# Antibody mutations against the POU-specific domain of human POU5F2

This site posed a mixed chemical problem: small nonpolar side chains on a helix lay among charged groups and exposed loop backbone, so a binder had to cover greasy surface while accommodating polar atoms. The target was the POU-specific domain of human POU domain, class 5, transcription factor 2, and the binder was an antibody Fv.

Target sequence: DISGILKELQQLAKELRQKRLSLGYSQADVGIAVGALFGKVLSQTTICRFEAQQLSVANMWKLRPLLKKWLKEVE

Starting design: VH: QVQLVQSGAEVKKPGSSVKVSCKASGYTSKVDAFSWVRQAPGQGLEYLGYIVPETGFTNYNDKFKGRVTITADKSTSTAYMELSSLRSEDTAVYYCARHNVLSIYNLELVWGQGTMVTVSS VL: DVVMTQSPLSLPVTLGQPASISCRSSQSLLRSNGQNVLYWFQQRPGQSPRRLIYKGSNRASGVPDRFSGSGSGTDFTLKISRVEAEDVGVYYCMQASEGTFTFGQGTKLEIK

Folding the sequences together gives this model.
């Protein structure tokens, strides 16, 4: 269901930005924290584009589990 | 509660390599990072990089790019720092320090005792 | 890259007198949550560094209240209200952000 996927990604992008700002993380800090948790760094630009929903749906869906895990770990 | 014990002092010739160990005892977690910081005689502290042993993730100071390699052995709770192509300027006390990689505002560093590395011809 | 600049680099002080150490960052250390990623460390002669202050102004556990940190953004100050003999050592400011640590040059505090 493409509609449900788009809604979920939009909600995650909003949650990511809100939580990141409340914790005082820069976009680069999030990318490095994902690197520490999963062994793969995400660039500041990638985090920026995810938050702005300026990545393809496929790319956002790939990154979703990494960013959800980070959100859970910093909770 | 966590204690860090480093390997003993080393004397090395220019052009060689040194590998310093840092063994942790006590509780560790999957988000622990082990940082390396050095201090040349009479000089300040200089960050080299860190490793997260759980994932093998490393982050290096660009100044040391190509010369420093940081590794870890989870089974022995030991982190290692290897510095290659040694020069006299690399003479320093090398410290390891443990911290939580996700704690950027309340960074609690547990420091090892330091390892003196002397590079002389 | 963030540059951290301390002044003075050498600080002779009479016992019982106040001491003040300045730290300046090339980039703001103030984050979106209103907190600064700024630390102060003390290194006594022959010892490993010890954390004194985090978030620019919060004393670490076990640090005497004669130590205080202040400032925000790019300018920070460590103050010792009355210097004691045990305070001899080198003091460092440090920033921790974007996966790296950057130390100031250090300020050597001596009793004259």
């Amino acid at each position: 269901d493409i509609s449900g996927i788009l809604k979920e990604l939009q909600q995650l992008a909003k949650e990511l930005r809100q939580k990141r700002l409340s914790l005082g993380y820069s976009q680069a800090d999030v990318g490095i924290a994902v690197g520490a948790l999963f062994g793969k760094v995400l660039s500041q630009t990638t985090i920026c584009r995810f938050e702005a929903q300026q990545l393809s749906v496929a790319n956002m869906w790939k990154l979703r589990p990494l960013l959800k895990k980070w959100l859970k770990e910093v909770e | 509660q966590v204690q860090l014990v480093q390997s003993g002092a080393e004397v090395k010739k220019p052009g060689s390599s040194v590998k310093v160990s840092c063994k942790a005892s006590g509780y560790t977690s999957k988000v622990d990072a082990f940082s390396w910081v050095r201090q040349a005689p009479g000089q300040g502290l200089e960050y080299l990089g860190y490793i997260v042993p759980e994932t093998g993730f490393t982050n290096y100071n660009d100044k040391f790019k190509g010369r420093v390699t940081i590794t870890a052995d989870k089974s022995t709770s030991t982190a290692y720092m290897e510095l290659s192509s040694l020069r006299s300027e690399d003479t320093a006390v090398y410290y390891c320090a443990r911290h939580n990689v996700l704690s950027i505002y309340n960074l609690e560093l547990v420091w090892g005792q330091g390892t003196m590395v002397t590079v002389s011809s | 890259d963030v540059v951290m600049t301390q002044s003075p680099l050498s600080l002779p002080v009479t016992l019982g007198q106040p001491a003040s150490i300045s730290c300046r960052s090339s980039q703001s250390l103030l984050r979106s949550n209103g907190q600064n990623v700024l630390y102060w460390f003390q290194q006594r002669p022959g010892q490993s560094p010890r954390r004194l202050i985090y978030k620019g102004s919060n004393r670490a556990s076990g640090v005497p209240d004669r130590f205080s940190g202040s400032g925000s953004g790019t300018d920070f100050t460590l103050k010792i209200s009355r210097v004691e003999a045990e305070d001899v050592g080198v003091y460092y400011c440090m920033q921790a952000s974007e996966g790296t640590f950057t130390f100031g040059q250090g300020t050597k505090l001596e009793i004259k």

All structures and effects on binding were computed, not measured. Numbering is sequential along each chain; antibody residues are marked heavy or light, and unmarked residues belong to the target. Each candidate was made from the template, the best design so far.

Initially, heavy Thr55 and heavy Phe57 in CDR-H2 lay around Ala36, while CDR-H3 reached Gly24, Tyr25, Ala33 and Ala36. CDR-L1 met the stretch from Leu21 to Gly24, and CDR-L3 met Ser26, Ala28 and Asp29.

## Heavy I104L/L107P/E108I

Swapped into the template, heavy I104L/L107P/E108I did not appreciably alter predicted binding and was not kept. In a shifted pose, heavy Leu104 retained isoleucine's packing against Tyr25, added a backbone hydrogen bond to it and reached Asp29, Ile32 and Ala33. Contacts lost by CDR-H2 may have offset this. Neither of the other mutated positions steadily touched the target.

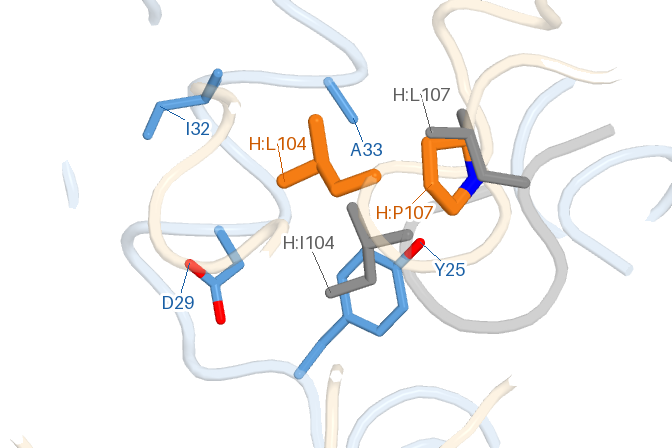
Heavy I104L/L107P near Tyr25, Asp29, Ile32 and Ala33, with the old binder overlaid on the new pose, old side chains gray, new ones orange and target residues blue. In every panel, a dashed line is a polar contact in that particular model; the discussion ignores those that don't recur across predictions.

## Heavy L102I / light N33V

With heavy L102I / light N33V present, the predicted hold stayed similar, and the template stood. The β-branched heavy Ile102 traded Ala33 and a backbone hydrogen bond to Tyr25 for packing around Leu37 and Trp70. Light Val33, lacking an amide, lost the bond to the Leu23 backbone. Added packing perhaps balanced the lost bonds.

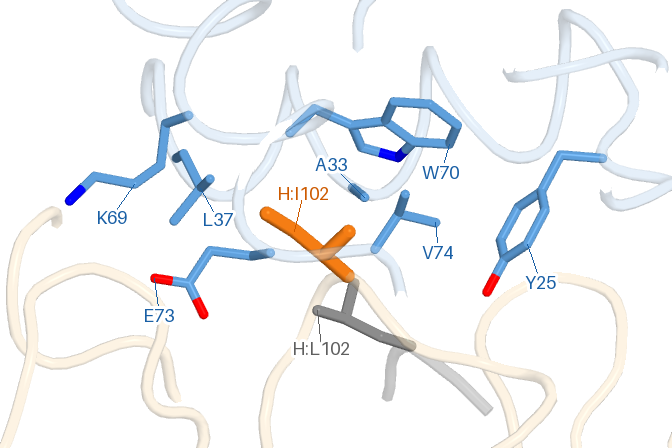
Heavy L102I with Tyr25, Ala33, Leu37 and Trp70 among the surrounding target residues.

## Heavy Y105L / light E98H

Predicted binding after heavy Y105L / light E98H improved, and this candidate became the template. Heavy Tyr105 had hydrogen-bonded to the Gly24 backbone and light Glu98 to Ser26 and Asp29, whereas their replacements only grazed the target. Elsewhere, heavy Leu102 gained Glu73 and Val74. Removing a negative charge near Asp29 may have helped, but neither mutation was tested alone.

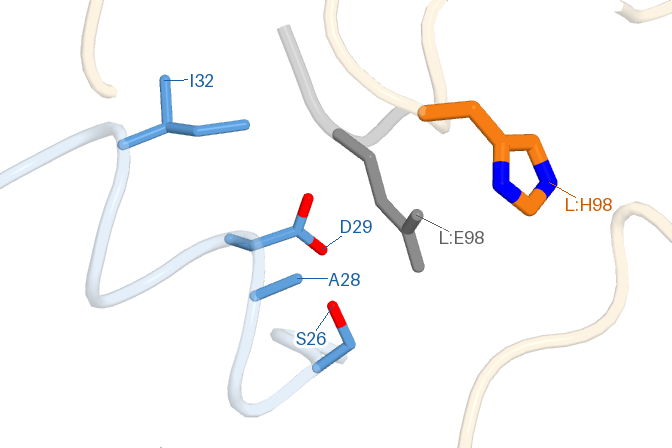
Light E98H beside Ser26, Ala28, Asp29 and Ile32.

## Heavy I104W / light R31T

Introducing heavy I104W / light R31T severely impaired predicted binding, and the pair was dropped. Heavy Ile104 had rested against Tyr25 and Asp29, and light Arg31 had formed a salt bridge with Asp29. No reliable pose emerged, so crowding by tryptophan and loss of the charge remained only possible causes.

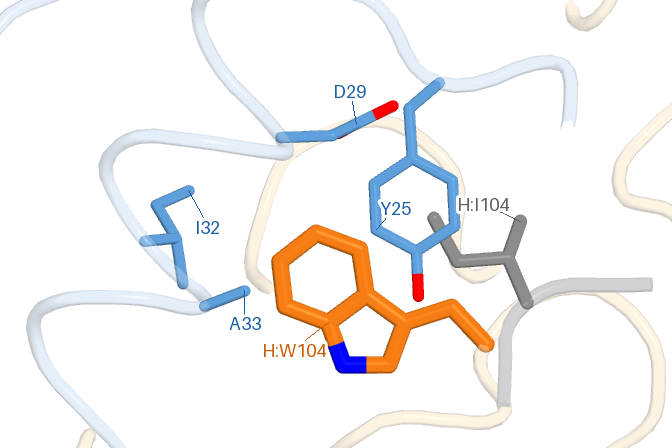
Heavy I104W near Tyr25, Asp29, Ile32 and Ala33.

## Heavy T55F

With heavy T55F, the modelled hold loosened greatly, so threonine stayed. Heavy Thr55 had hydrogen-bonded to the Ala36 backbone while touching Leu37. The mutant could not be placed with confidence, but a bulky ring without a hydroxyl probably could not fill that dual role.

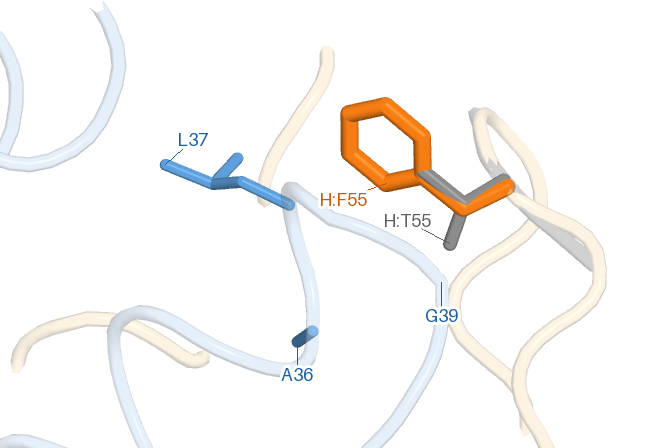
Heavy T55F near Ala36, Leu37 and Gly39, with the old binder overlaid on the new pose.

## Light Q35N

Computed binding after light Q35N remained comparable, and the mutation was left out. Neither the longer nor the shorter amide made lasting contact with the target from this CDR-L1 position.

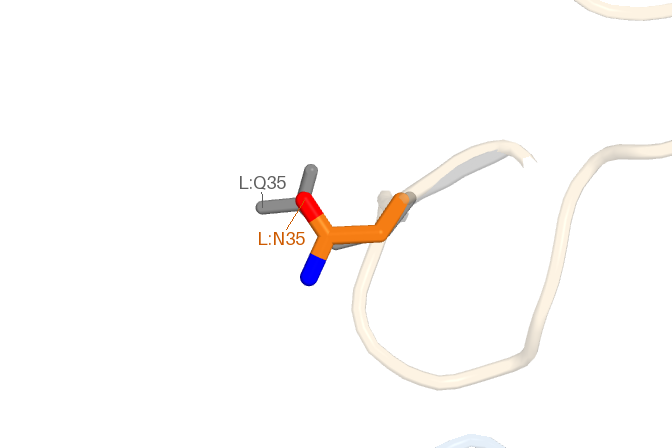
Light Q35N, with no target residue close enough to draw.

## Heavy L102I / light N33L

Placed in the template, heavy L102I / light N33L sharply weakened predicted binding and was discarded. Heavy Ile102 again lacked the bond to Tyr25, and light Leu33 lost asparagine's bond to the Ser22 backbone. The pose shifted, taking heavy Phe57 off Ile32, Gly35 and Val41. New nonpolar contacts apparently did not compensate this time.

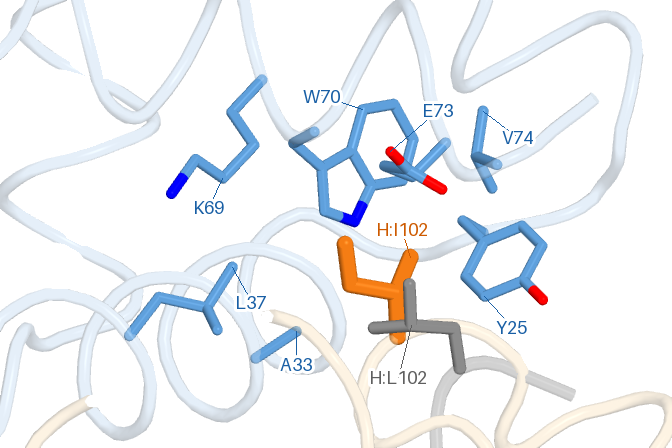
Heavy L102I amid Tyr25, Ala33, Leu37, Trp70 and neighboring target residues.

## Heavy I104L

With heavy I104L alone, the predicted hold tightened slightly, giving a new template. Leucine stayed against Tyr25 but gave up Asp29, and heavy Phe57 left Ile32. These losses did not explain the gain.

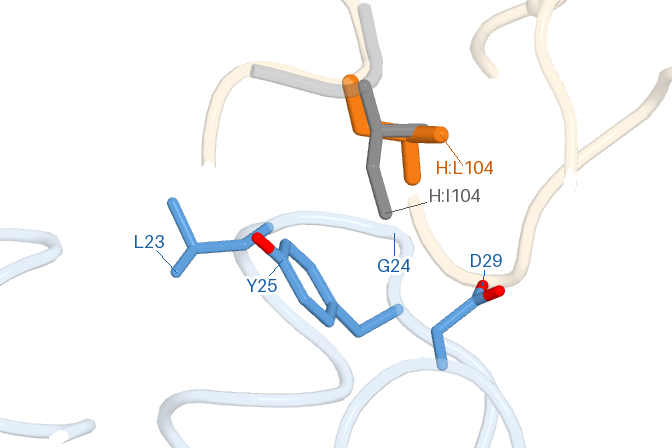
Heavy I104L beside Leu23, Gly24, Tyr25 and Asp29.

## Heavy L107P / light G56A

Modelled binding after heavy L107P / light G56A deteriorated greatly, and the template was retained. Neither position steadily contacted the target before or after, yet heavy Thr55 lost Leu37 and heavy Leu102 lost Ala33 and Val74. Both mutations restricted backbone freedom, suggesting an indirect effect on loop shape.

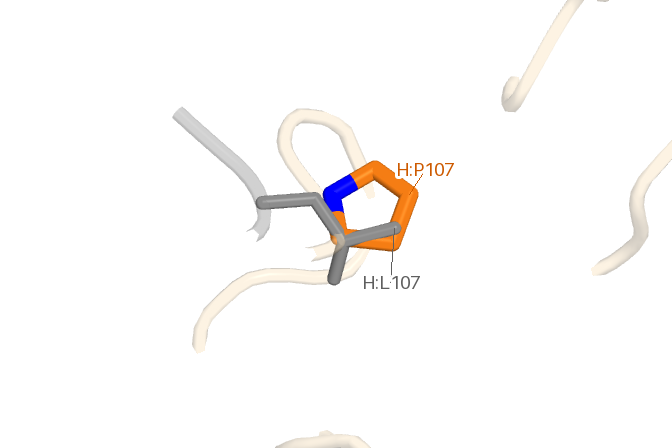
Heavy L107P, with no target residue within drawing range.

## Heavy F57W / light H98W

Swapping in heavy F57W / light H98W strongly impaired computed binding, and neither was kept. Heavy Trp57 exchanged Gly35 for Gly39 and Lys40, while light Trp98 merely brushed Ile32. CDR-H3 lost contacts with Ala36, Glu73 and Val74, perhaps because the larger rings changed how the antibody sat.

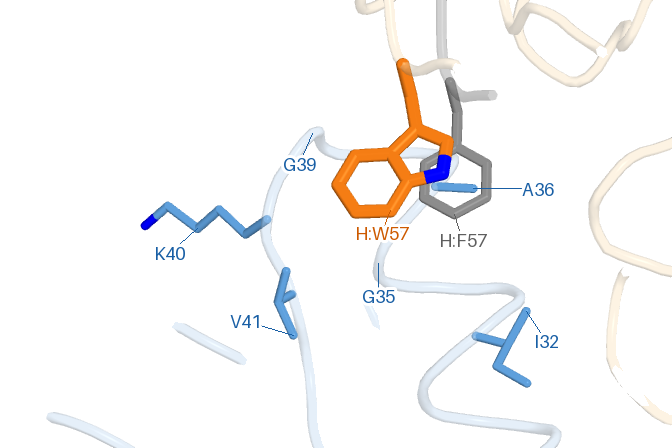
Heavy F57W near Ile32, Gly35, Ala36, Gly39, Lys40 and Val41.

## Light H98E/F101L

With light H98E/F101L present, the expected hold loosened slightly, and the pair was set aside. The restored glutamate regained Ala28 and its backbone bond to Asp29, but heavy Leu102 lost Leu37 and Val74, possibly the greater cost. Light position 101 had no stable target contact in either form.

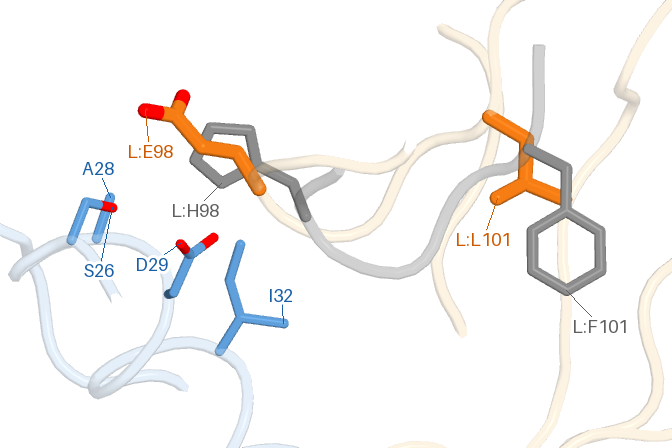
Light H98E/F101L with Ser26, Ala28, Asp29 and Ile32.

## Heavy K30S/L107P / light A96V

Predicted binding after heavy K30S/L107P / light A96V improved slightly, and all three entered the template. In CDR-H1, heavy Lys30 had put a positive charge near Lys69, whereas serine hydrogen-bonded to it. Replacing repulsion with a bond was a plausible benefit, although the other mutations, without steady target contacts, could have contributed indirectly.

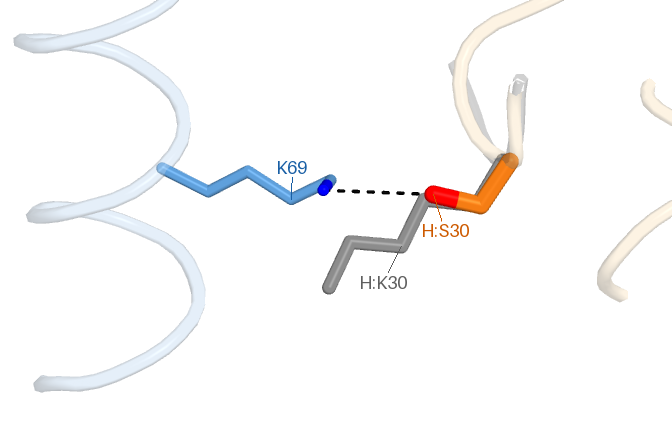
Heavy K30S beside Lys69, with the old binder overlaid on the new pose.

## Light R31H/H98L

Added to the template, light R31H/H98L greatly reduced predicted binding and was rejected. Light His31 bonded to the Gly24 backbone but lost arginine's salt bridge to Asp29. Light Leu98 lay against Ile32 as histidine had, leaving the missing charge pair as the more evident suspect.

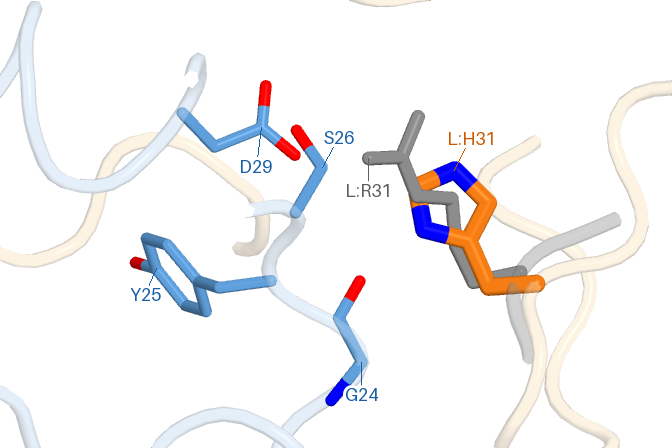
Light R31H near Gly24, Tyr25, Ser26 and Asp29.

## Heavy E108I / light G56A/H98E

With heavy E108I / light G56A/H98E, the computed hold was about the same, and the template stood. Light Glu98 touched Ile32 more faintly than histidine had, while heavy Leu102 regained Ala33. The other mutated positions still made no consistent contact.

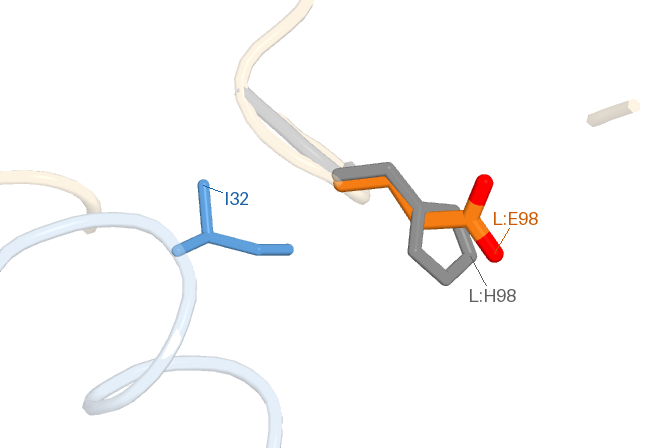
Light H98E beside Ile32.

## Heavy S30K/S103P / light H98E

Modelled binding after heavy S30K/S103P / light H98E deteriorated, and the candidate was dropped. Heavy Lys30 lost serine's bond to Lys69, and heavy Pro103 lost serine's bond to the Glu75 backbone. Heavy Leu102 also let go of Tyr25. These losses probably outweighed the contacts that light Glu98 recovered with Ala28 and Asp29.

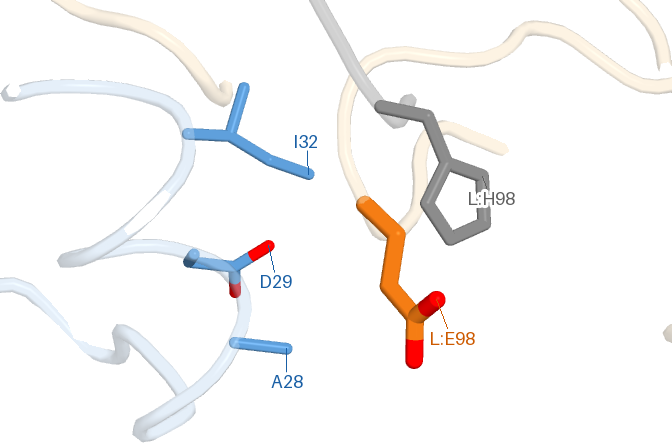
Light H98E near Ala28, Asp29 and Ile32.

## Light R31H

Swapped in alone, light R31H impaired predicted binding and was not adopted. Histidine, shorter and mostly neutral, offered Asp29 a hydrogen bond in place of the salt bridge, and heavy Thr55 lost its bond to Ala36. This supported a role for arginine's charge and reach.

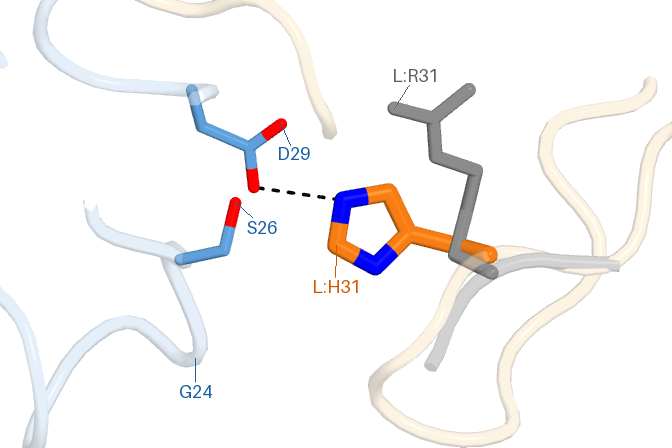
Light R31H near Gly24, Ser26 and Asp29, with the old binder overlaid on the new pose.

## Heavy K30S/I104L/Y105L/L107P / light A96V/E98H

The best design overall carried these six mutations. Its interface was modelled with confidence, and its predicted binding was far better than the starting design's.

Final design: VH: QVQLVQSGAEVKKPGSSVKVSCKASGYTSSVDAFSWVRQAPGQGLEYLGYIVPETGFTNYNDKFKGRVTITADKSTSTAYMELSSLRSEDTAVYYCARHNVLSLLNPELVWGQGTMVTVSS VL: DVVMTQSPLSLPVTLGQPASISCRSSQSLLRSNGQNVLYWFQQRPGQSPRRLIYKGSNRASGVPDRFSGSGSGTDFTLKISRVEAEDVGVYYCMQVSHGTFTFGQGTKLEIK

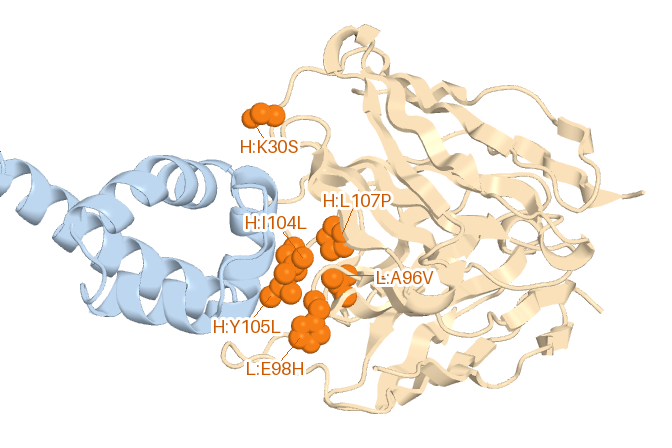
The whole final complex, with the target pale blue, the binder pale orange and side chains that differ from the start as orange spheres.

The predictions favored medium-sized aliphatic side chains in CDR-H3. Leucines at heavy 102, 104 and 105 all hydrogen-bonded to Tyr25 through their backbones. The first packed against Leu37, Lys69 and Trp70, and the others against Tyr25 and Asp29. Heavy Val101 and heavy Phe57 covered Ala36, and light His98 rested on Ile32.

Around that core, the models favored matched polar partners: a long positive side chain at light 31 for Asp29, small hydroxyl residues at heavy 55 for the Ala36 backbone and heavy 30 for Lys69, and, less certainly, heavy Ser103 and light Asn33 for exposed backbone. The clearest things to avoid were phenylalanine at heavy 55 and histidine at light 31. Combined mutations also argued against lysine facing Lys69 and tryptophan at heavy 57, heavy 104 or light 98.